Substitutions on a lysine-rich face of a bacterial iron transport protein

How does a binder hold a surface that is crowded with positive charge yet dotted with small greasy patches? That is the problem posed by this site on ferrous iron transport protein A, from Bacteria. Lysines (K7, K10, K14, K30, K77) and arginines (R25, R33) stand among L9, I24, A27 and I79. Acidic side chains can pair with the first group but suit the second poorly, and greasy side chains have the reverse difficulty.

The binder is an antibody Fv, made of a VH and a VL chain. Residues are numbered sequentially along each chain, not by an antibody scheme. Every structure and outcome here is computed, not measured, and experiments could disagree.

Target sequence: MNFAEEKPLKSLIKIRPRKSAKIIRIAGGKNARLILGQLGIGVGSEVKVLRNAPFAGPILLENSGTSVAIGRGIAAKIIVEEI
Starting design, VH then VL: VH: EVQLVESGGGLVQPGGSLRLSCAASGFTLSYYFMHWVRQAPGKGLEWVASIFPDGDITYYADSVKGRFTISADTSKNTAYLQMNSLRAEDTAVYYCAREVYYSGGGYTLAYWGQGTLVTVSS VL: DIQMTQSPSSLSASVGDRVTITCRASQSIEDELAWYQQKPGKAPKLLIYSASSLASGVPSRFSGSRSGTDFTLTISSLQPEDFATYYCQQSFDDPATFGQGTKVEIK

Predicted starting complex, target first:
């Protein structure tokens, strides 16, 4: 198992609006995976953050041209690489 | 040349406290999930706690919730396990391990330290 | 929690034997299973990841496979240095859980 150059990773909840991110790891267990999978989102997905304001409810993402809403609790546990 | 070195183990009485350290080198600690895994004498491996230092994402085994606290100091590239209210059943070798990920989803613990022994005894 | 059940708990075999160790998950974990080798006094060493992928530096006599929720570690020709305890671990759900271990003894 040989890994290339080290990549800075962060929580999806820290990605600013109008930025894109690649999903690297989904923490939060099988429920998080199931919910995201039903929305077409998994490890390797590239999403664009459309809305991410505190107290504004779910994080709004664009995935493959489709808007999806993710609760902030689940989004906080999605580990991403900002593109 | 990823290396993990645990320290801080020792003999402690029930109800006592210890702080374990996991000094990391060869990688940036804040970019990875780090885990503590313990092994009681003659027993199997038991996951204890995990941290993703960016955003302070933490998880604990039910057996240690409320008693143990995992933390990280990114300026020292070191993870910690604060163990309070220790019990005899916490006696184990404590390993720290670094997560790696692979395509398709999932992770493995590819890098381990050599462990530090915690003995909880009267 | 996802429970990982290993069998057998121990076995004895001769150098050159084909050895098979099984790990069963209590629910689907897809391919998110790893195998570790642990020798006395040492930290676990990763052998197999993603159910069947061989970790770097691991001899080709080790292999892993999956059938549904049943996972198998195979050592095609047991060597003296393979005396160890073997653990499976699922990484599908948190908390990650380990099997109980299988101790392999050389006759």
């Amino acid at each position: 198992m040989n890994f290339a150059e080290e990549k800075p990773l962060k929580s999806l909840i820290k990605i600013r609006p109008r930025k894109s991110a690649k999903i690297i790891r989904i923490a939060g267990g099988k429920n998080a995976r199931l919910i995201l999978g039903q929305l077409g989102i998994g490890v390797g997905s590239e999403v664009k953050v459309l809305r991410n304001a505190p107290f504004a409810g779910p994080i709004l993402l664009e995935n493959s041209g489709t808007s999806v809403a993710i609760g902030r609790g689940i989004a906080a546990k999605i580990i991403v690489e900002e593109i | 040349e990823v290396q993990l070195v645990e320290s801080g183990g020792g003999l402690v009485q029930p109800g006592g406290s210890l702080r374990l350290s996991c000094a990391a080198s060869g990688f940036t600690l804040s970019y990875y999930f780090m885990h503590w895994v313990r092994q009681a004498p003659g027993k199997g491996l038991e996951w204890v706690a995990s941290i993703f230092p960016d955003g302070d994402i933490t998880y604990y085994a039910d057996s240690v919730k409320g008693r143990f606290t995992i933390s990280a100091d990114t300026s020292k590239n070191t993870a910690y396990l604060q163990m309070n209210s220790l019990r005899a059943e916490d006696t184990a070798v404590y390993y720290c391990a670094r997560e790696v990920y692979y395509s398709g989803g999932g992770y493995t613990l590819a890098y381990w330290g050599q462990g530090t022994l915690v003995t909880v005894s009267s | 929690d996802i429970q990982m059940t290993q069998s057998p708990s121990s076995l004895s075999a001769s150098v050159g034997d084909r050895v098979t160790i099984t790990c069963r998950a209590s629910q689907s974990i897809e391919d998110e299973l790893a195998w570790y080798q642990q020798k006395p006094g040492k930290a676990p060493k990763l052998l197999i990841y993603s159910a069947s992928s061989l970790a770097s530096g691991v001899p080709s006599r080790f292999s892993g496979s999956r059938s549904g929720t049943d996972f198998t570690l195979t050592i095609s020709s047991l060597q003296p240095e393979d005396f160890a305890t073997y653990y499976c671990q699922q990484s599908f759900d948190d908390p990650a859980t380990f099997g109980q271990g299988t101790k392999v003894e050389i006759k």

Each trial is compared with the running best, which at first is the starting design.

Trial 1 is E to D at position 99 of VH, in CDR-H3. For this variant, binding to the target probably deteriorates, and the running best stays as it is. E99 lies against the target's R25 and forms a salt bridge with it. The model does not settle on a placement for D99. Aspartate keeps the charge but is one carbon shorter, so reach may be the difficulty.

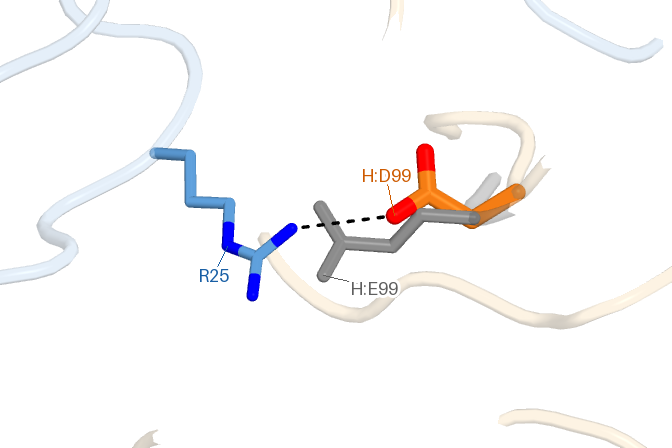
VH E99D beside the target's R25, with the old side chain in gray, the new one in orange and the target in blue. These views use one predicted model apiece and draw its polar contacts as dashes; the text counts only contacts that most of the models share.

Trial 2 combines F to T at position 33 of VH (CDR-H1) with D to E at 93 and D to G at 94 of VL (both CDR-L3). If we introduce all three, what we will see, by prediction, is much looser binding, so none is kept. F33 packs on R25, A27 and I79, while the side chains of D93 and D94 hydrogen-bond to the backbones of K30 and G28. The variant has no dependable pose, so the loss cannot be assigned to any one substitution. Threonine does offer far less greasy surface than phenylalanine, which may contribute.

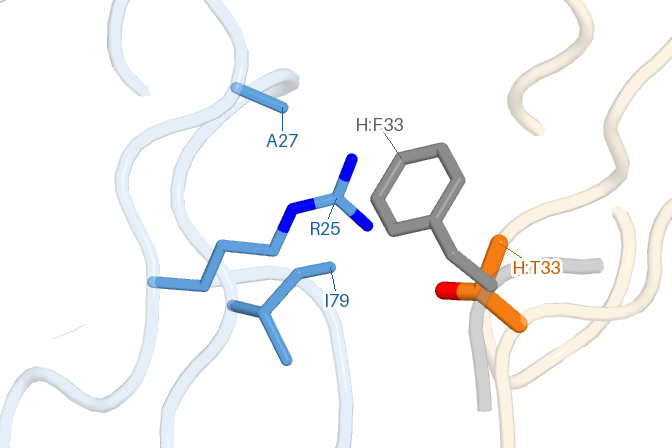
VH F33T, with R25, A27 and I79 of the target.

Trial 3 makes three changes in VH: Y to N at position 31, F to D at 33 (both CDR-H1) and F to D at 52 (CDR-H2). Logged against the running best, the variant is predicted to be far worse, and it is set aside. Y31 covers K7 and P8, F33 covers R25, A27 and I79, and F52 covers L9, K10 and I79. The modelled complex is too uncertain to show what replaces them. Swapping three aromatic rings for polar or charged groups probably strips the greasy contacts, though the shares are unknown.

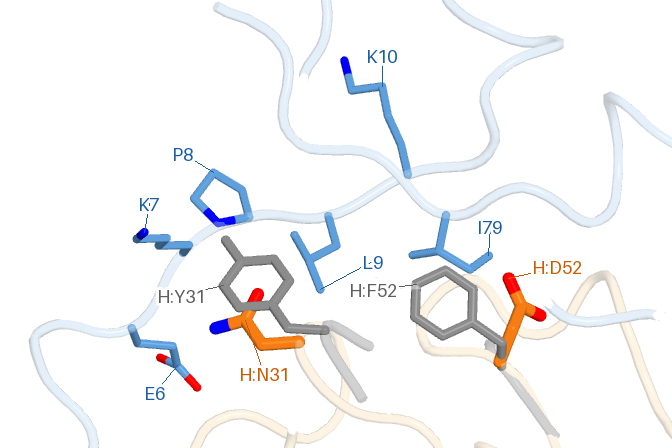
VH Y31N and F52D, laid onto the earlier design's pose, with E6, K7, P8, L9, K10 and I79 of the target.

Trial 4 pairs G to R at position 55 (CDR-H2) and Y to V at 101 (CDR-H3) of VH with E to K at 32 of VL (CDR-L1). What this trio produces, where the target is concerned, is much weaker predicted binding, and the running best is unchanged. G55 makes only slight contact with K14, Y101 packs on I24, and E32 forms a salt bridge with R33. No reliable pose emerges for the variant. Two of the newcomers are positively charged and face a positive surface, so repulsion is a plausible part of the cause.

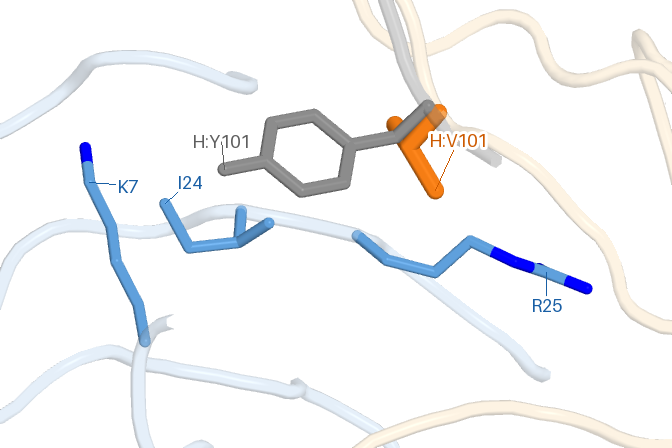
VH Y101V, laid onto the earlier design's pose, with K7, I24 and R25 of the target.

Trial 5 takes Y to N at 31 and Y to S at 32 of VH (CDR-H1), with E to D at 32 of VL. For this variant, predicted binding probably deteriorates badly, and nothing carries forward. Y31 packs on K7 and P8, VH Y32 only grazes E6, and VL E32 pairs with R33. Again the new side chains cannot be placed with confidence. Losing the Y31 ring may matter, but the trial does not isolate it.

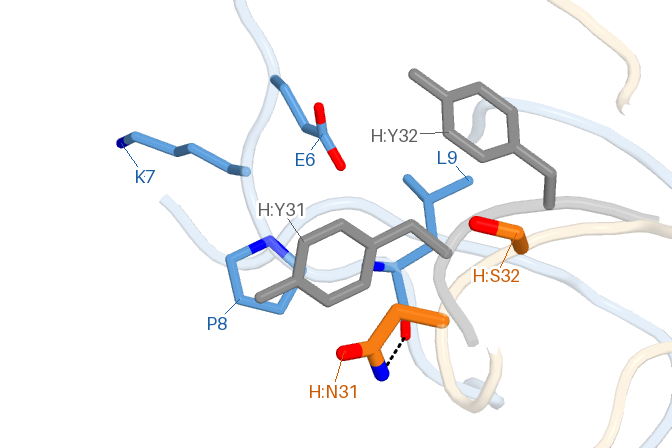
VH Y31N and Y32S, with E6, K7, P8 and L9 of the target.

Trial 6 is all VH: F to H at 27 and Y to L at 32 in CDR-H1, and Y to V at 101 in CDR-H3. If we introduce these, what we will see is looser binding, the model predicts, and the running best holds. F27 and Y32 start with only faint contact with E6. H27 then has no lasting contact, L32 grazes L9, and V101 still packs on I24. Nearby, D54 loses its packing on K10 and its side chain's hydrogen bond to the S11 backbone, gaining a bond from its own backbone to K14. That disturbance may explain the loss, but no single substitution can be blamed.

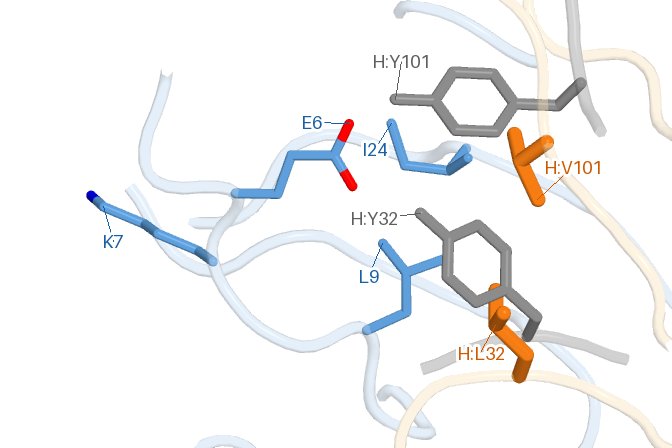
VH Y101V and Y32L, with E6, K7, L9 and I24 of the target.

Trial 7 is Y to H at position 59 of VH, in CDR-H2. Logged against the running best, it is predicted to be better, so H59 is carried forward. Y59 packs on A27 and its side chain hydrogen-bonds to the G28 backbone. H59 gives up that packing and bonds to the A27 backbone instead. D54 now packs on K14, while V100 of VH loses F3 and D94 of VL loses its bond to G28. More contacts disappear than appear, so the contacts do not explain the gain.

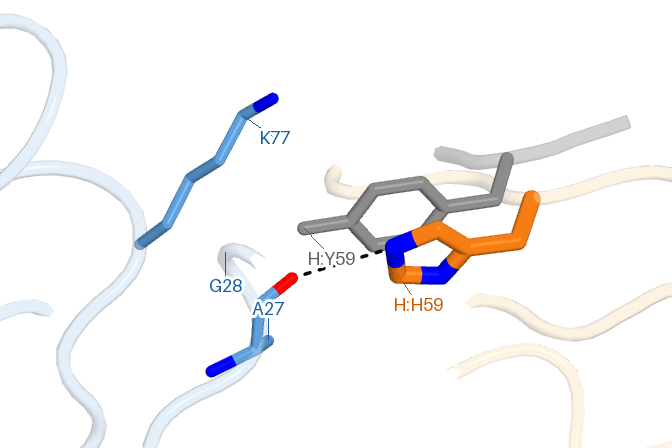
VH Y59H, with A27, G28 and K77 of the target.

Trial 8 is F to I at position 52 of VH, in CDR-H2. What F52I produces, where the target is concerned, is much weaker predicted binding, and F52 stays. This phenylalanine packs on L9, K10 and I79, and the model finds no trustworthy pose without it. Isoleucine is greasy too, but smaller and not aromatic, which suggests that greasiness alone is not enough here.

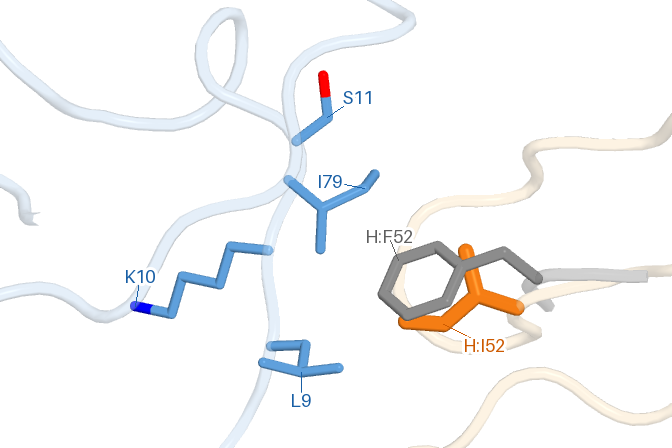
VH F52I, with L9, K10, S11 and I79 of the target.

Trial 9 is Y to L at position 31 of VH, in CDR-H1. For this variant, predicted binding probably deteriorates by a wide margin, and Y31 is retained. Y31 now packs on E6 and P8, whereas L31 reaches only P8. The pose shifts, and the neighboring T28 loses two hydrogen bonds to E6, one from its backbone and one from its side chain. Leucine has neither the ring nor the hydroxyl of tyrosine, and either could be what this spot misses.

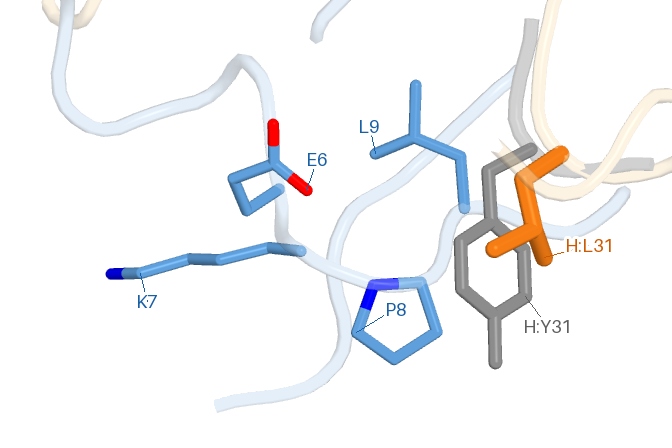
VH Y31L, with E6, K7, P8 and L9 of the target.

Trial 10 joins F to Y at 33 (CDR-H1) and I to K at 57 (CDR-H2) of VH with D to E at 93 of VL. If we introduce them together, what we will see is far looser binding, according to the model, and all three are dropped. Y33 keeps the packing on R25 and A27 and adds I79, and E93 keeps its bond to the K30 backbone. K57, however, packs on the target's K77, where I57 made only light contact. The pose shifts, and H59 loses its bond to A27. Placing one lysine against another is a likely cost, though not an isolated one.

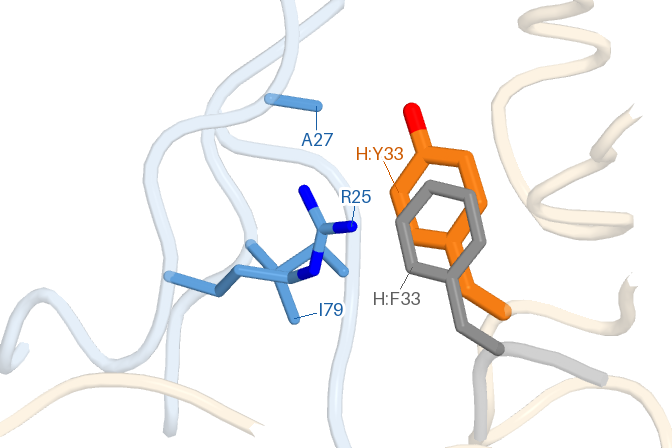
VH F33Y, with R25, A27 and I79 of the target.

Trial 11 tests D to E at position 93 of VL by itself. Logged against the running best, it is predicted to be about equivalent, so D93 remains. D93 packs on K30 and its side chain bonds to the K30 backbone. E93 merely skims K30, and Q27 of VL also loses its hydrogen bond to that lysine. Perhaps these contacts contribute little to the prediction. The result also makes D93E an unlikely sole cause of the loss in trial 10.

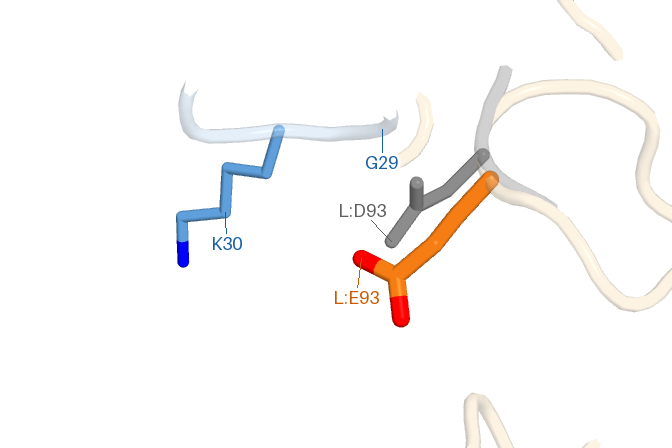
VL D93E, with G29 and K30 of the target.

Trial 12 is F to D at position 52 of VH, now without companions. What F52D produces, where the target is concerned, is much weaker predicted binding, and F52 stays again. The packing on L9, K10 and I79 has no confident replacement. A charged, compact side chain is a poor partner for L9 and I79, and the nearby K10 does not seem to compensate. This substitution was part of trial 3, and alone it is enough for a large predicted loss.

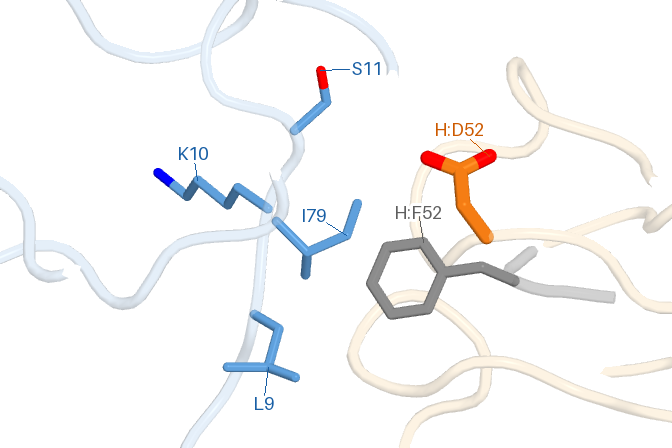
VH F52D, with L9, K10, S11 and I79 of the target.

Trial 13 combines D to N at position 54 of VH (CDR-H2) with F to A at 92 of VL (CDR-L3). For this variant, predicted binding probably persists unchanged, and the running best keeps D54 and F92. D54 has a salt bridge with K14 and a side-chain bond to the S11 backbone. N54 gives up the salt bridge but bonds to the L9 backbone, and its own backbone bonds to that of S11. A92 keeps the bond to R33, which comes from the backbone and so does not need the phenylalanine ring. New bonds may offset the lost charge pair, or the two substitutions may offset each other.

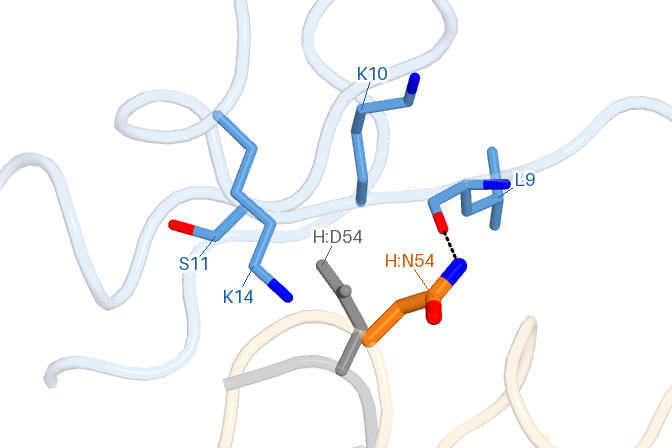
VH D54N, with L9, K10, S11 and K14 of the target.

Trial 14 changes two CDR-H3 residues of VH: E to Q at 99 and Y to D at 101. If we introduce both, what we will see is much looser binding, by prediction, and neither is kept. E99 has its salt bridge with R25, while Y101 packs on L9, I24 and R25. Q99 bonds to the A27 backbone instead, and D101 takes over the salt bridge but leaves L9 and I24. The pose shifts, and T28 loses its bonds to E6. Moving the charge seems not to make up for the lost greasy packing.

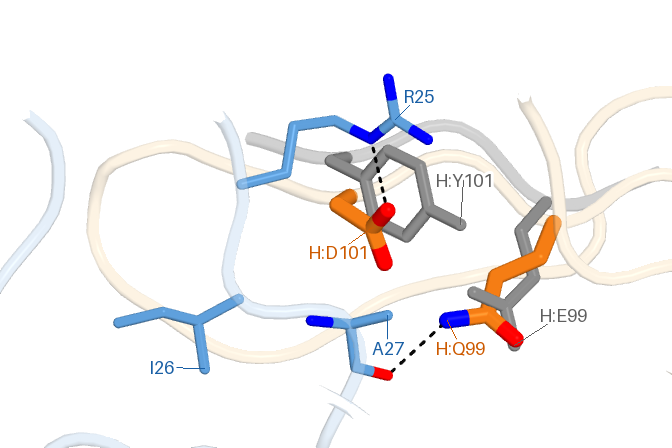
VH Y101D and E99Q, with the old binder laid onto the new pose, and R25, I26 and A27 of the target.

Trial 15 joins F to W at 33 (CDR-H1) and Y to D at 107 (CDR-H3), both in VH. Logged against the running best, the pair is predicted to be far worse, and it is discarded. F33 packs on R25 and A27, and Y107 on R25. The model gives no firm position for either new residue. Tryptophan may be too large for position 33, but the Y107 change could equally be responsible.

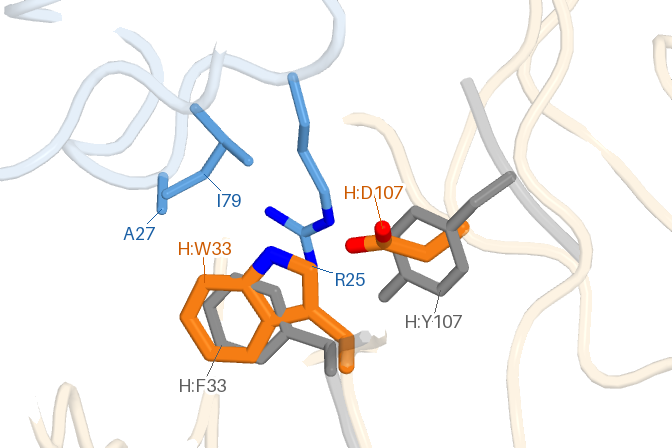
VH F33W and Y107D, laid onto the earlier design's pose, with R25, A27 and I79 of the target.

Trial 16 takes E to D at 99 and Y to F at 101 of VH, with Q to T at 27 of VL (CDR-L1). What this trio produces, where the target is concerned, is weaker predicted binding, and the running best is untouched. D99 keeps the salt bridge with R25 but not the packing, and F101 keeps all of Y101's packing. T27 loses Q27's bond to K30, and D94 of VL loses a salt bridge with R25. The shorter acid is a reasonable suspect, since E99D alone also fared worse in trial 1.

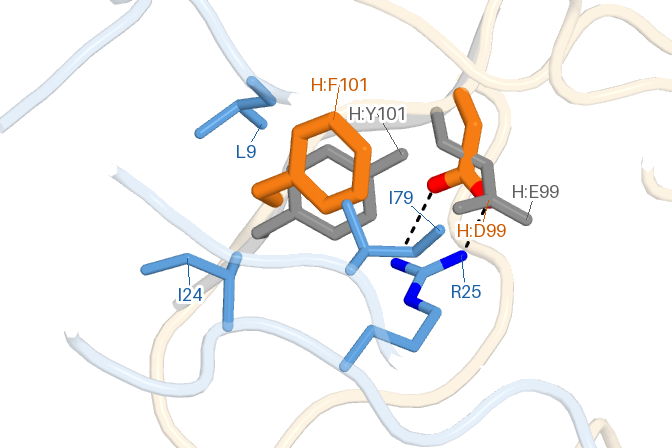
VH Y101F and E99D, with L9, I24, R25 and I79 of the target.

Trial 17 combines I to V at 57 (CDR-H2) and Y to W at 107 (CDR-H3) of VH with F to D at 92 of VL. For this variant, binding to the target probably improves, and V57, W107 and D92 all join the running best. V57 packs on A76 and K77, which I57 only brushed. W107 stays packed on R25, and D92 adds salt bridges with K30 and R33. The pose shifts, costing D54 its salt bridge with K14 and VL E32 its own with R33. The added acid suits this positive patch, but the gain belongs to the trio.

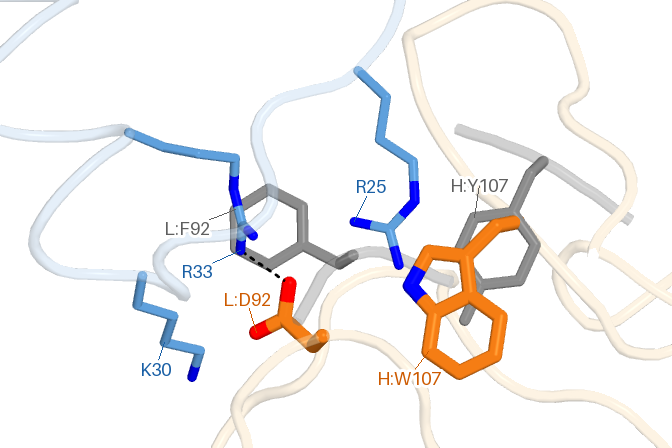
VL F92D and VH Y107W, with R25, K30 and R33 of the target.

Trial 18 changes two VL residues: Q to W at 27 (CDR-L1) and D to F at 92 (CDR-L3), which restores the original phenylalanine. If we introduce both, what we will see is tighter binding, the model predicts, and both are carried forward. W27 packs on K30, which Q27 hardly met. F92 loses D92's salt bridges but packs on K30 and R33 and keeps the backbone bond to R33. The salt bridges from D54 to K14 and from E32 to R33 return. Broad aromatic surface over the lysine may help, though the two effects are not separated.

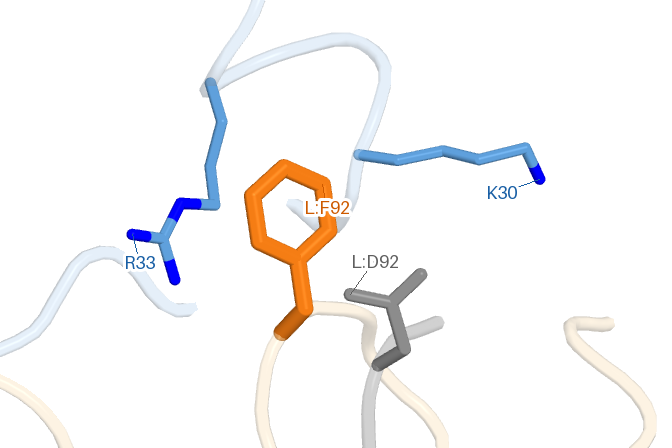
VL D92F, with K30 and R33 of the target.

The trials end here, and this last variant is the overall best, predicted to be far better than the starting design. It differs from the start by I57V, Y59H and Y107W in VH and Q27W in VL.

Final design, VH then VL: VH: EVQLVESGGGLVQPGGSLRLSCAASGFTLSYYFMHWVRQAPGKGLEWVASIFPDGDVTHYADSVKGRFTISADTSKNTAYLQMNSLRAEDTAVYYCAREVYYSGGGWTLAYWGQGTLVTVSS VL: DIQMTQSPSSLSASVGDRVTITCRASWSIEDELAWYQQKPGKAPKLLIYSASSLASGVPSRFSGSRSGTDFTLTISSLQPEDFATYYCQQSFDDPATFGQGTKVEIK

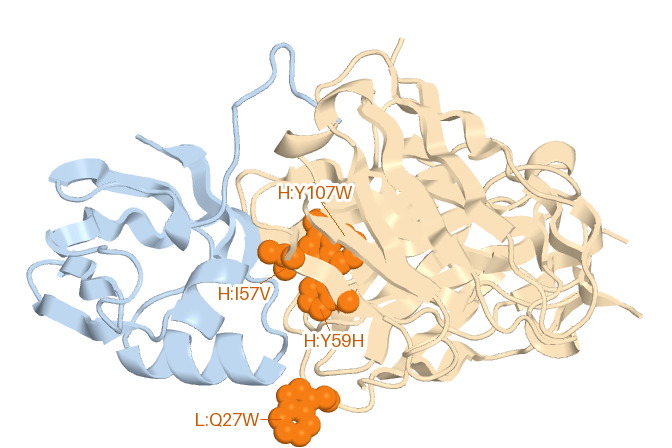
The whole final complex, with the target in pale blue, the binder in pale orange, and the side chains that differ from the start as orange spheres.

What does this target want from a binder? The predictions favor aromatic side chains over the greasy patches. The clearest case is VH position 52, where phenylalanine meets L9, K10 and I79, and both isoleucine and aspartate alone bring large predicted losses. Tyrosine at VH 31, near E6 and P8, is nearly as clear, since leucine alone does badly. Phenylalanine at VH 33 is best left in place: threonine, aspartate, tyrosine and tryptophan all appear in losing variants, though never alone. An aromatic residue at VH 101 also looks sensible, with the same reservation.

Acids belong opposite the arginines. Glutamate at VH 99 suits R25 better than the shorter aspartate does, and glutamate at VL 32 pairs with R33, though its replacements were tested only in company. Not every polar contact looks essential: VL D93E changes little, and D54N with F92A is also neutral.

Histidine at VH 59 is favored by itself, for reasons the contacts leave open. Valine at VH 57, tryptophan at VH 107 and tryptophan at VL 27 come from winning combinations, so their separate value is unproven. VL 92 is unsettled, as both aspartate and phenylalanine arrive there in improved variants.

The predictions advise against adding positive charge to this face, since arginine at VH 55 and lysine at VH 57 or VL 32 occur only in variants with large predicted losses. They also advise against putting an acid where a ring covers L9 and I79.